The most distinctive residue of this site is a tyrosine in one of the target's loops, with the opening turns of the binder's first helix gathered against it. The target is a bacterial DUF2829 domain-containing protein, and the binder is a 66-residue minibinder with two helices. Every structure and outcome here is computed, so each is plausible but untested by experiment.

Target sequence: MKFGEAVDLLNDGYKITRSGWNGKRMFLYLIKGSELAKGLKYGYGEYRGEPVFDNFIVMKTANNKIVPWLASQTDMLAEDWEIIK

Starting binder: QPSPQAEMQRKINAAFPEFLRENGAAVFASVQAEAGEDDGVEADRKRLLRKIKEFLDKYLKKKFGQ

This is the structural model for those sequences.
Amino acid sequence: MKFGEAVDLLNDGYKITRSGWNGKRMFLYLIKGSELAKGLKYGYGEYRGEPVFDNFIVMKTANNKIVPWLASQTDMLAEDWEIIK
Amino acid sequence: QPSPQAEMQRKINAAFPEFLRENGAAVFASVQAEAGEDDGVEADRKRLLRKIKEFLDKYLKKKFGQ
């Protein structure tokens, strides 16, 4: 699939990969900032309340880390995106 | 000008990528330790989010205090 379709599926909670990423060892996942913020409350100086997070796309790397992911031009122009499952 | 609250909110939001760089291996190891059975896609997704939140909560408390 093209990158745009992959992004729509990320927003729906799917894990997404590319066929060129050596199968299921690497995938992307979108974390909704609103879900991340639920139940996280703390005070800090003059700050009070629930934190506000942006949405983040993360990658599970081949060496089993969860890292922030930034799309390259190559990623955005790729057509080998697929759902893991 | 940004208020002290807005500035702190910016710092907290900016801490998430660094949190992952420092803790992403531990997060994933914890997810794998709980996934001993072949669970459904929905359970696997919720587990990852829950583990991220658990580690993040500890990280933010340590980094910014109570």

That tyrosine is target Tyr47. Swaps are always in the binder, and the residues they touch are the target's. Each mutant is built on the running best, initially the starting binder, and compared with it.

## Phe64 to Asp

Phe64, at the end of helix 2, rests against target Tyr44. The model says Phe64 to Asp greatly weakens the interface. The binder no longer docks convincingly, probably because a small, charged carboxylate is a poor substitute for a ring lying against a tyrosine.

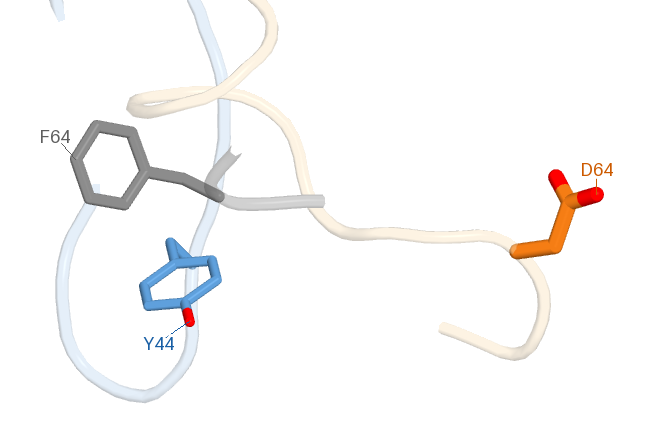
Phe64 to Asp near target Tyr44, laid onto the earlier pose, with the old side chain gray, the new one orange and the target's residues blue. The close-ups each come from a single predicted structure, whose polar contacts are dashed; the text follows the consensus of the predictions, so the two can differ.

## Leu48 to Ile

Leu48 in helix 2 lies against Tyr29 and Ile66 on the target's strands. Honestly, the Ile mutant looks like a wash in the prediction, and Leu stays. Ile only grazes Phe27 and Tyr29. Binder Leu49 picks up target Leu36 while binder Ile52 loses target Ile31, so the packing may simply be redistributed.

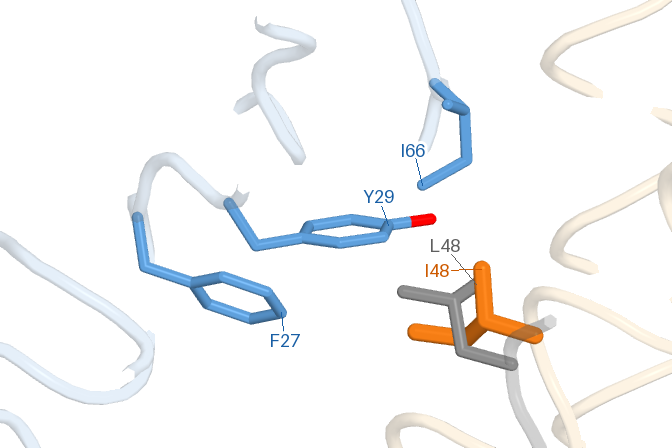
Leu48 to Ile, with target Phe27, Tyr29 and Ile66.

## Pro17 to Leu and Phe64 to Gly

Pro17 in helix 1 brushes target Phe56 and Pro68, while Phe64 covers Tyr44. The way I see it, this pair is a large loss for predicted binding. There is no reliable pose to inspect. Removing the Phe64 ring again makes it a suspect, but the swaps cannot be separated.

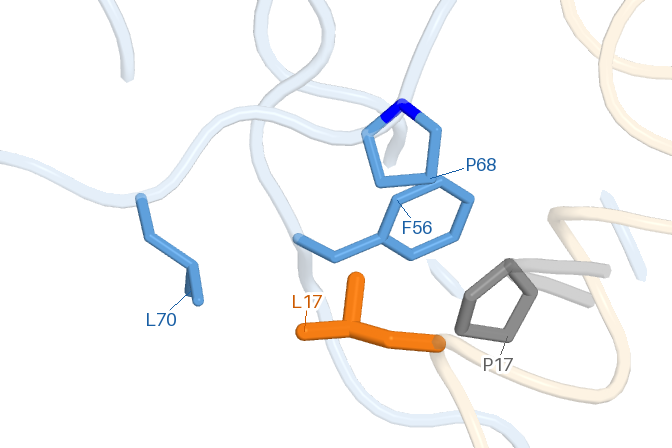
Pro17 to Leu, with target Phe56, Pro68 and Leu70.

## Phe28 to Leu

Phe28 in helix 1 sits against target Lys60, Asn64 and Ile66. The model says Leu leaves the interface about as strong, so the running best stands. Leu keeps those partners and adds Lys65, which may offset the contacts lost by binder Gly24, Asp44 and Ile52.

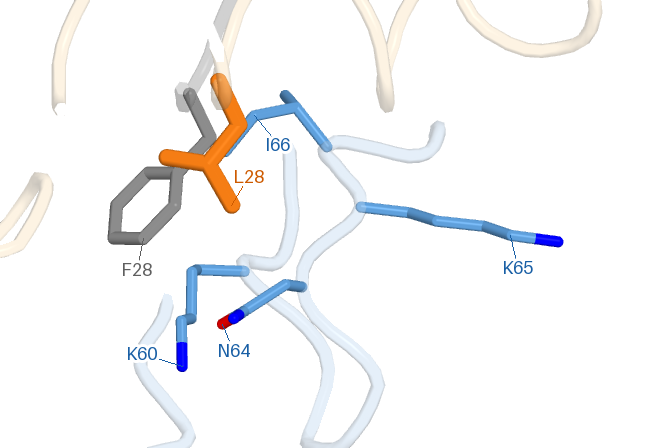
Phe28 to Leu, with target Lys60, Asn64, Lys65 and Ile66.

## Pro4 to Ser

Pro4, at the start of helix 1, hardly reaches target Glu46. The Ser mutant looks like a draw in the model and is not kept. Ser settles against Tyr47, but this position is probably too peripheral for that to count for much.

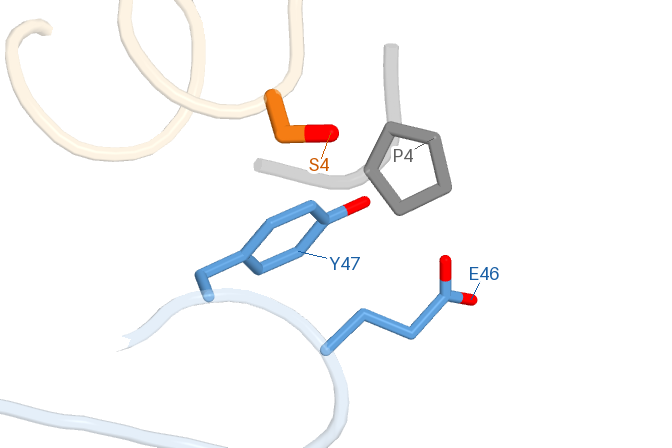
Pro4 to Ser, with target Glu46 and Tyr47.

## Arg21 to Gln and Gly24 to Arg

In helix 1, Arg21 skims target Pro68, and Gly24 makes a backbone-to-backbone hydrogen bond with Ile66. As I read it, these swaps are a heavy loss for modelled binding. Gln21 finds no lasting partner, and Arg24 leans on Val67 without the backbone bond. Binder Gln9 and Asn13 also lose hydrogen bonds. A long side chain replacing glycine may push the helix off the target's strand, though neither swap is tested alone.

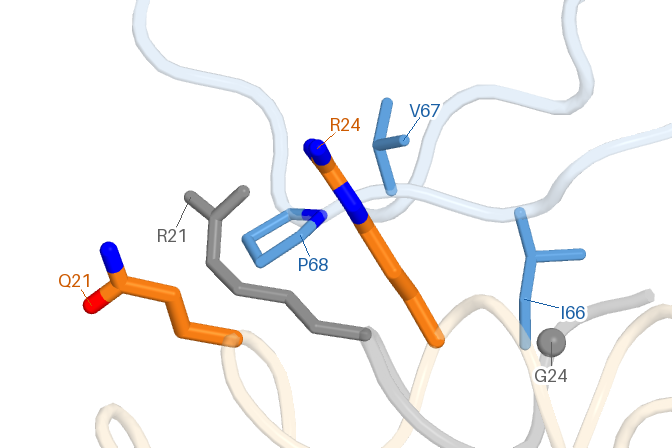
Gly24 to Arg and Arg21 to Gln, with target Ile66, Val67 and Pro68.

## Met8 to Leu and Asp44 to Glu

Met8 in helix 1 touches target Tyr47, and Asp44 in helix 2 forms a salt bridge with Lys15. The model says this pair greatly strengthens the interface, and it becomes the running best.

Leu8 has no stable contact here. Glu44 keeps the salt bridge and adds a hydrogen bond to Tyr29, plausibly through the reach of its extra methylene. Binder Val41 now meets target Lys15, and binder Arg45 hydrogen-bonds to the backbone of target Leu30. This mutant alone cannot divide the credit.

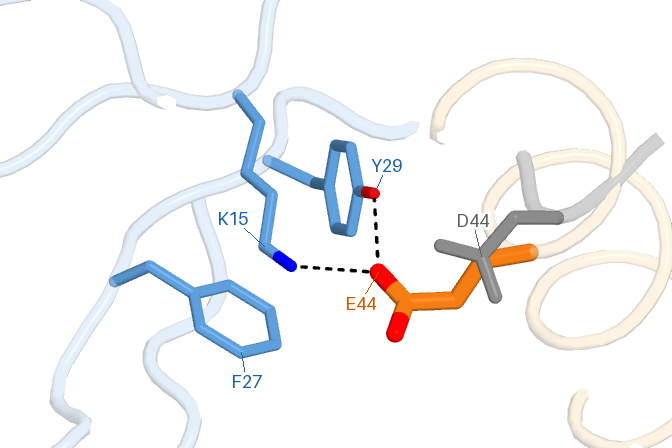
Asp44 to Glu, with target Lys15, Phe27 and Tyr29.

## Glu44 to Asp

Glu44, which links target Lys15 and Tyr29, returns to Asp while Leu8 remains. Honestly, this mutant looks like a step backward in the prediction, so Glu stays. The salt bridge survives, but the Tyr29 bond goes, along with the new contacts of binder Val41 and Arg45. This isolates a contribution from Glu44, and with charge unchanged, length is the likely reason.

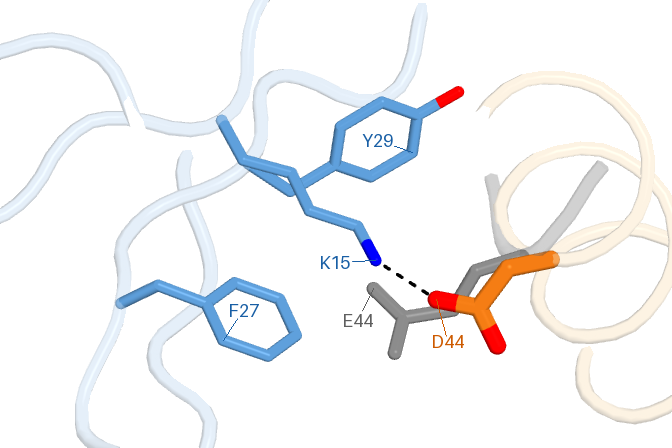
Glu44 to Asp, with target Lys15, Phe27 and Tyr29.

## Phe16 to Thr and Leu60 to Ile

Phe16 in helix 1 nestles against target Leu36 and Phe56, and Leu60 in helix 2 meets Tyr42. To my eye, the pair is a major loss for predicted binding. The model cannot place the binder with confidence. Thr probably leaves a hydrophobic patch uncovered, although the branching of Ile could also hurt.

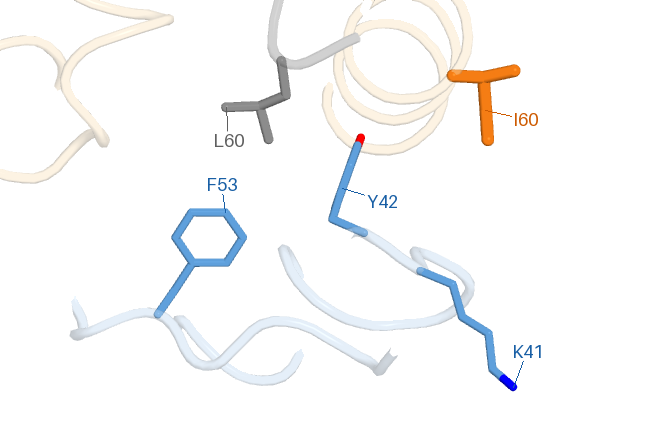
Leu60 to Ile, laid onto the earlier pose, with target Lys41, Tyr42 and Phe53.

## Lys53 to Ala

Lys53 in helix 2 lies along target Leu36 and hydrogen-bonds to the backbones of Glu35 and Lys38. The model says Ala sharply weakens the interface. Ala touches only Gly39, and binder Leu20 and Asp57 lose target Ile66 and Leu40, respectively. The lysine's amine probably caps carbonyls at the end of a target helix, which a methyl group cannot do.

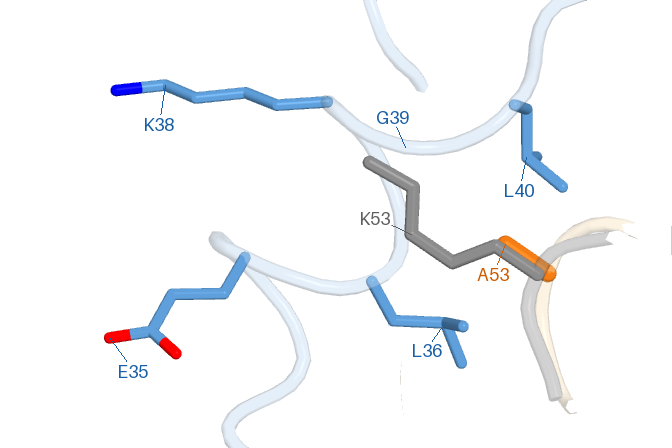
Lys53 to Ala, with target Glu35, Leu36, Lys38, Gly39 and Leu40.

## Leu8 to Pro and Glu44 to Leu

Leu8 has no regular partner in the running best, while Glu44 holds target Lys15 and Tyr29. Frankly, this mutant looks like a long step backward in the model. Pro8 touches Glu46 and Tyr47, and Leu44 rests on Lys15 with both polar bonds gone. Losing the carboxylate is a likely cost, and proline may also distort helix 1.

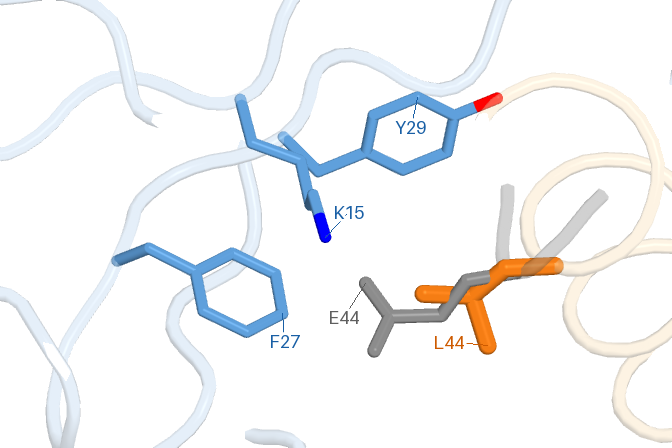
Glu44 to Leu, with target Lys15, Phe27 and Tyr29.

## Phe28 to Val and Leu49 to Phe

Phe28 contacts target Lys60, Asn64 and Ile66, and Leu49 in helix 2 contacts Glu35. The way I see it, the combination is a large loss for computed binding. Val28 trades Lys60 for Lys65, and Phe49 spreads onto Ile31 and Leu36. Binder Gly24 and Glu44 both lose their hydrogen bonds, which suggests that one swap or both shift how the helices sit.

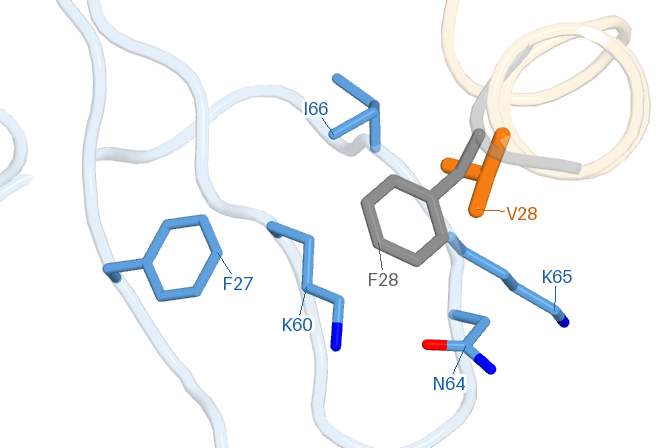
Phe28 to Val, with target Phe27, Lys60, Asn64, Lys65 and Ile66.

## Phe28 to Trp

Here Phe28, against target Lys60, Asn64 and Ile66, changes alone. The model says Trp strengthens the interface, and it joins Leu8 and Glu44 in the running best. The indole keeps those partners and reaches target Phe27, while binder Val41 gains a backbone hydrogen bond to target Tyr29. The larger ring seems to cover surface that Phe, Leu and Val leave open.

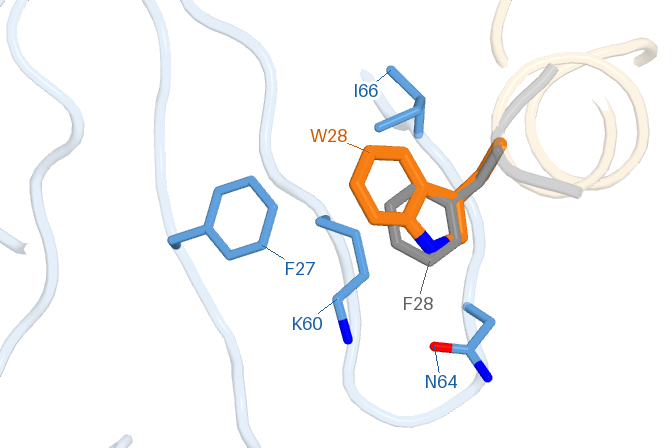
Phe28 to Trp, with target Phe27, Lys60, Asn64 and Ile66.

## Ala25 to Arg

Ala25 in helix 1 is in faint contact with target Asn64, Lys65 and Ile66. Honestly, the Arg mutant looks like a predicted tie, and Ala stays. Arg hydrogen-bonds to the backbone of Asn63 and lies along Lys65. That lysine's like charge may cancel the benefit, as may the loss of a salt bridge between binder Arg45 and target Glu35.

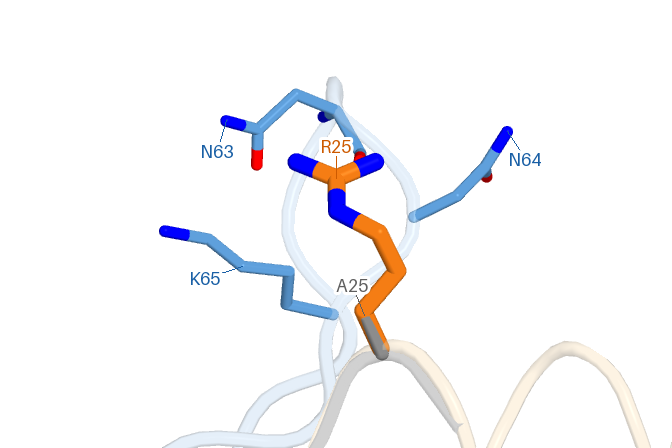
Ala25 to Arg, with target Asn63, Asn64 and Lys65.

## Leu8 to Lys and Glu44 to Lys

In the running best, Leu8 now touches target Tyr47, and Glu44 still holds Lys15 and Tyr29. As I see it, the two lysines are a severe loss for predicted binding. No trustworthy pose emerges. Repulsion between binder Lys44 and target Lys15 is the natural suspect, though binder Lys8 may contribute.

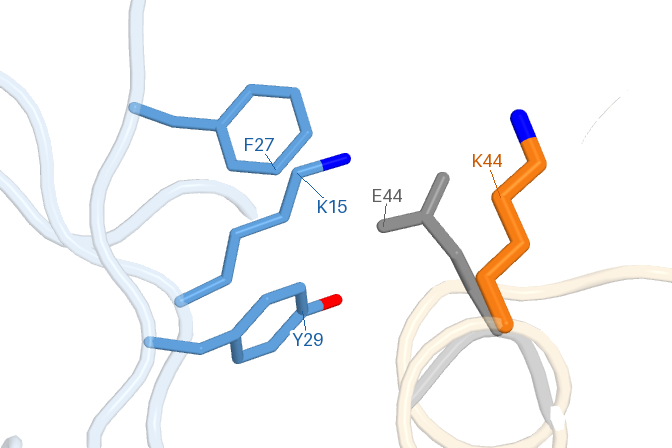
Glu44 to Lys, laid onto the earlier pose, with target Lys15, Phe27 and Tyr29.

## Gln9 to Leu and Ile12 to Met

In helix 1, Gln9 lies over target Pro51 and Val52 and hydrogen-bonds to Tyr47 and the Val52 backbone. Ile12 meets Tyr44, Pro51 and Phe53. The model says these swaps leave the interface about as strong, and they are not kept. Leu9 retains the packing without the hydrogen bonds, and Met12 trades Phe53 for Tyr42. Hydrophobic contact may make up for the lost bonds.

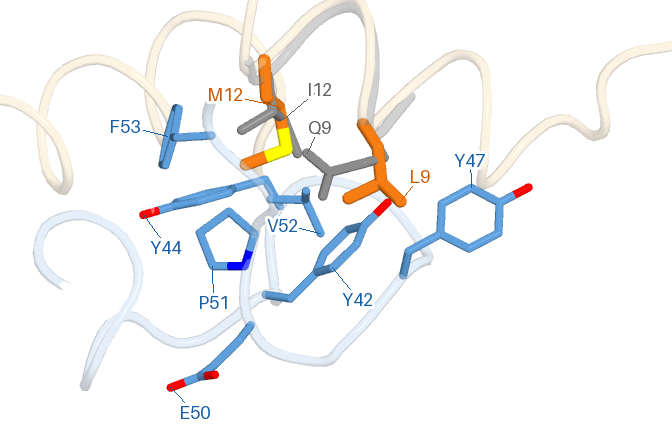
Gln9 to Leu and Ile12 to Met, with target Tyr42, Tyr44, Tyr47, Pro51, Val52 and Phe53.

## What this target wants

The best design overall carries Met8 to Leu, Phe28 to Trp and Asp44 to Glu. It is predicted to be far better than the start, with a confidently modelled interface.

Final binder: QPSPQAELQRKINAAFPEFLRENGAAVWASVQAEAGEDDGVEAERKRLLRKIKEFLDKYLKKKFGQ

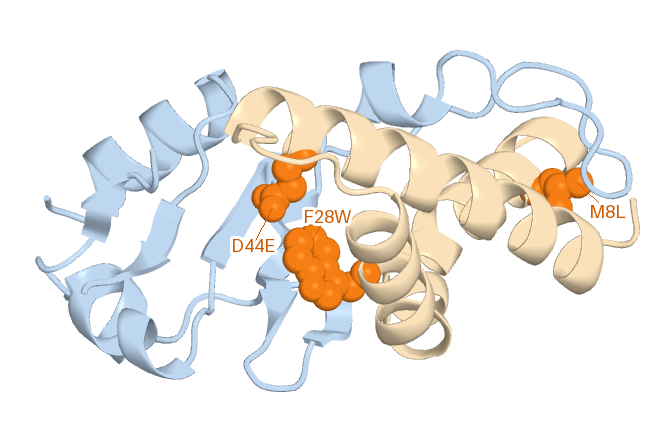
The final complex, with the target pale blue, the binder pale orange and the side chains that differ from the start as orange spheres.

The predictions most clearly favor three binder side chains: Glu at 44, long enough to engage both target Lys15 and Tyr29; Trp at 28, broad enough to reach target Phe27; and Lys at 53, bonding to the backbone of target Glu35 and Lys38. They also favor keeping Phe64 against target Tyr44 and, on the weaker evidence of paired swaps, a large hydrophobic residue at 16 and glycine at 24. Any separate benefit of Leu8 remains unproven.

Binder positions 4, 25 and 48, and 9 and 12 together, tolerate the swaps tried without a predicted gain. The changes the model argues against are shortening, neutralizing or reversing the acid at 44, truncating Lys53, stripping the aromatic anchors, and adding bulk where helix 1 meets the target's backbone.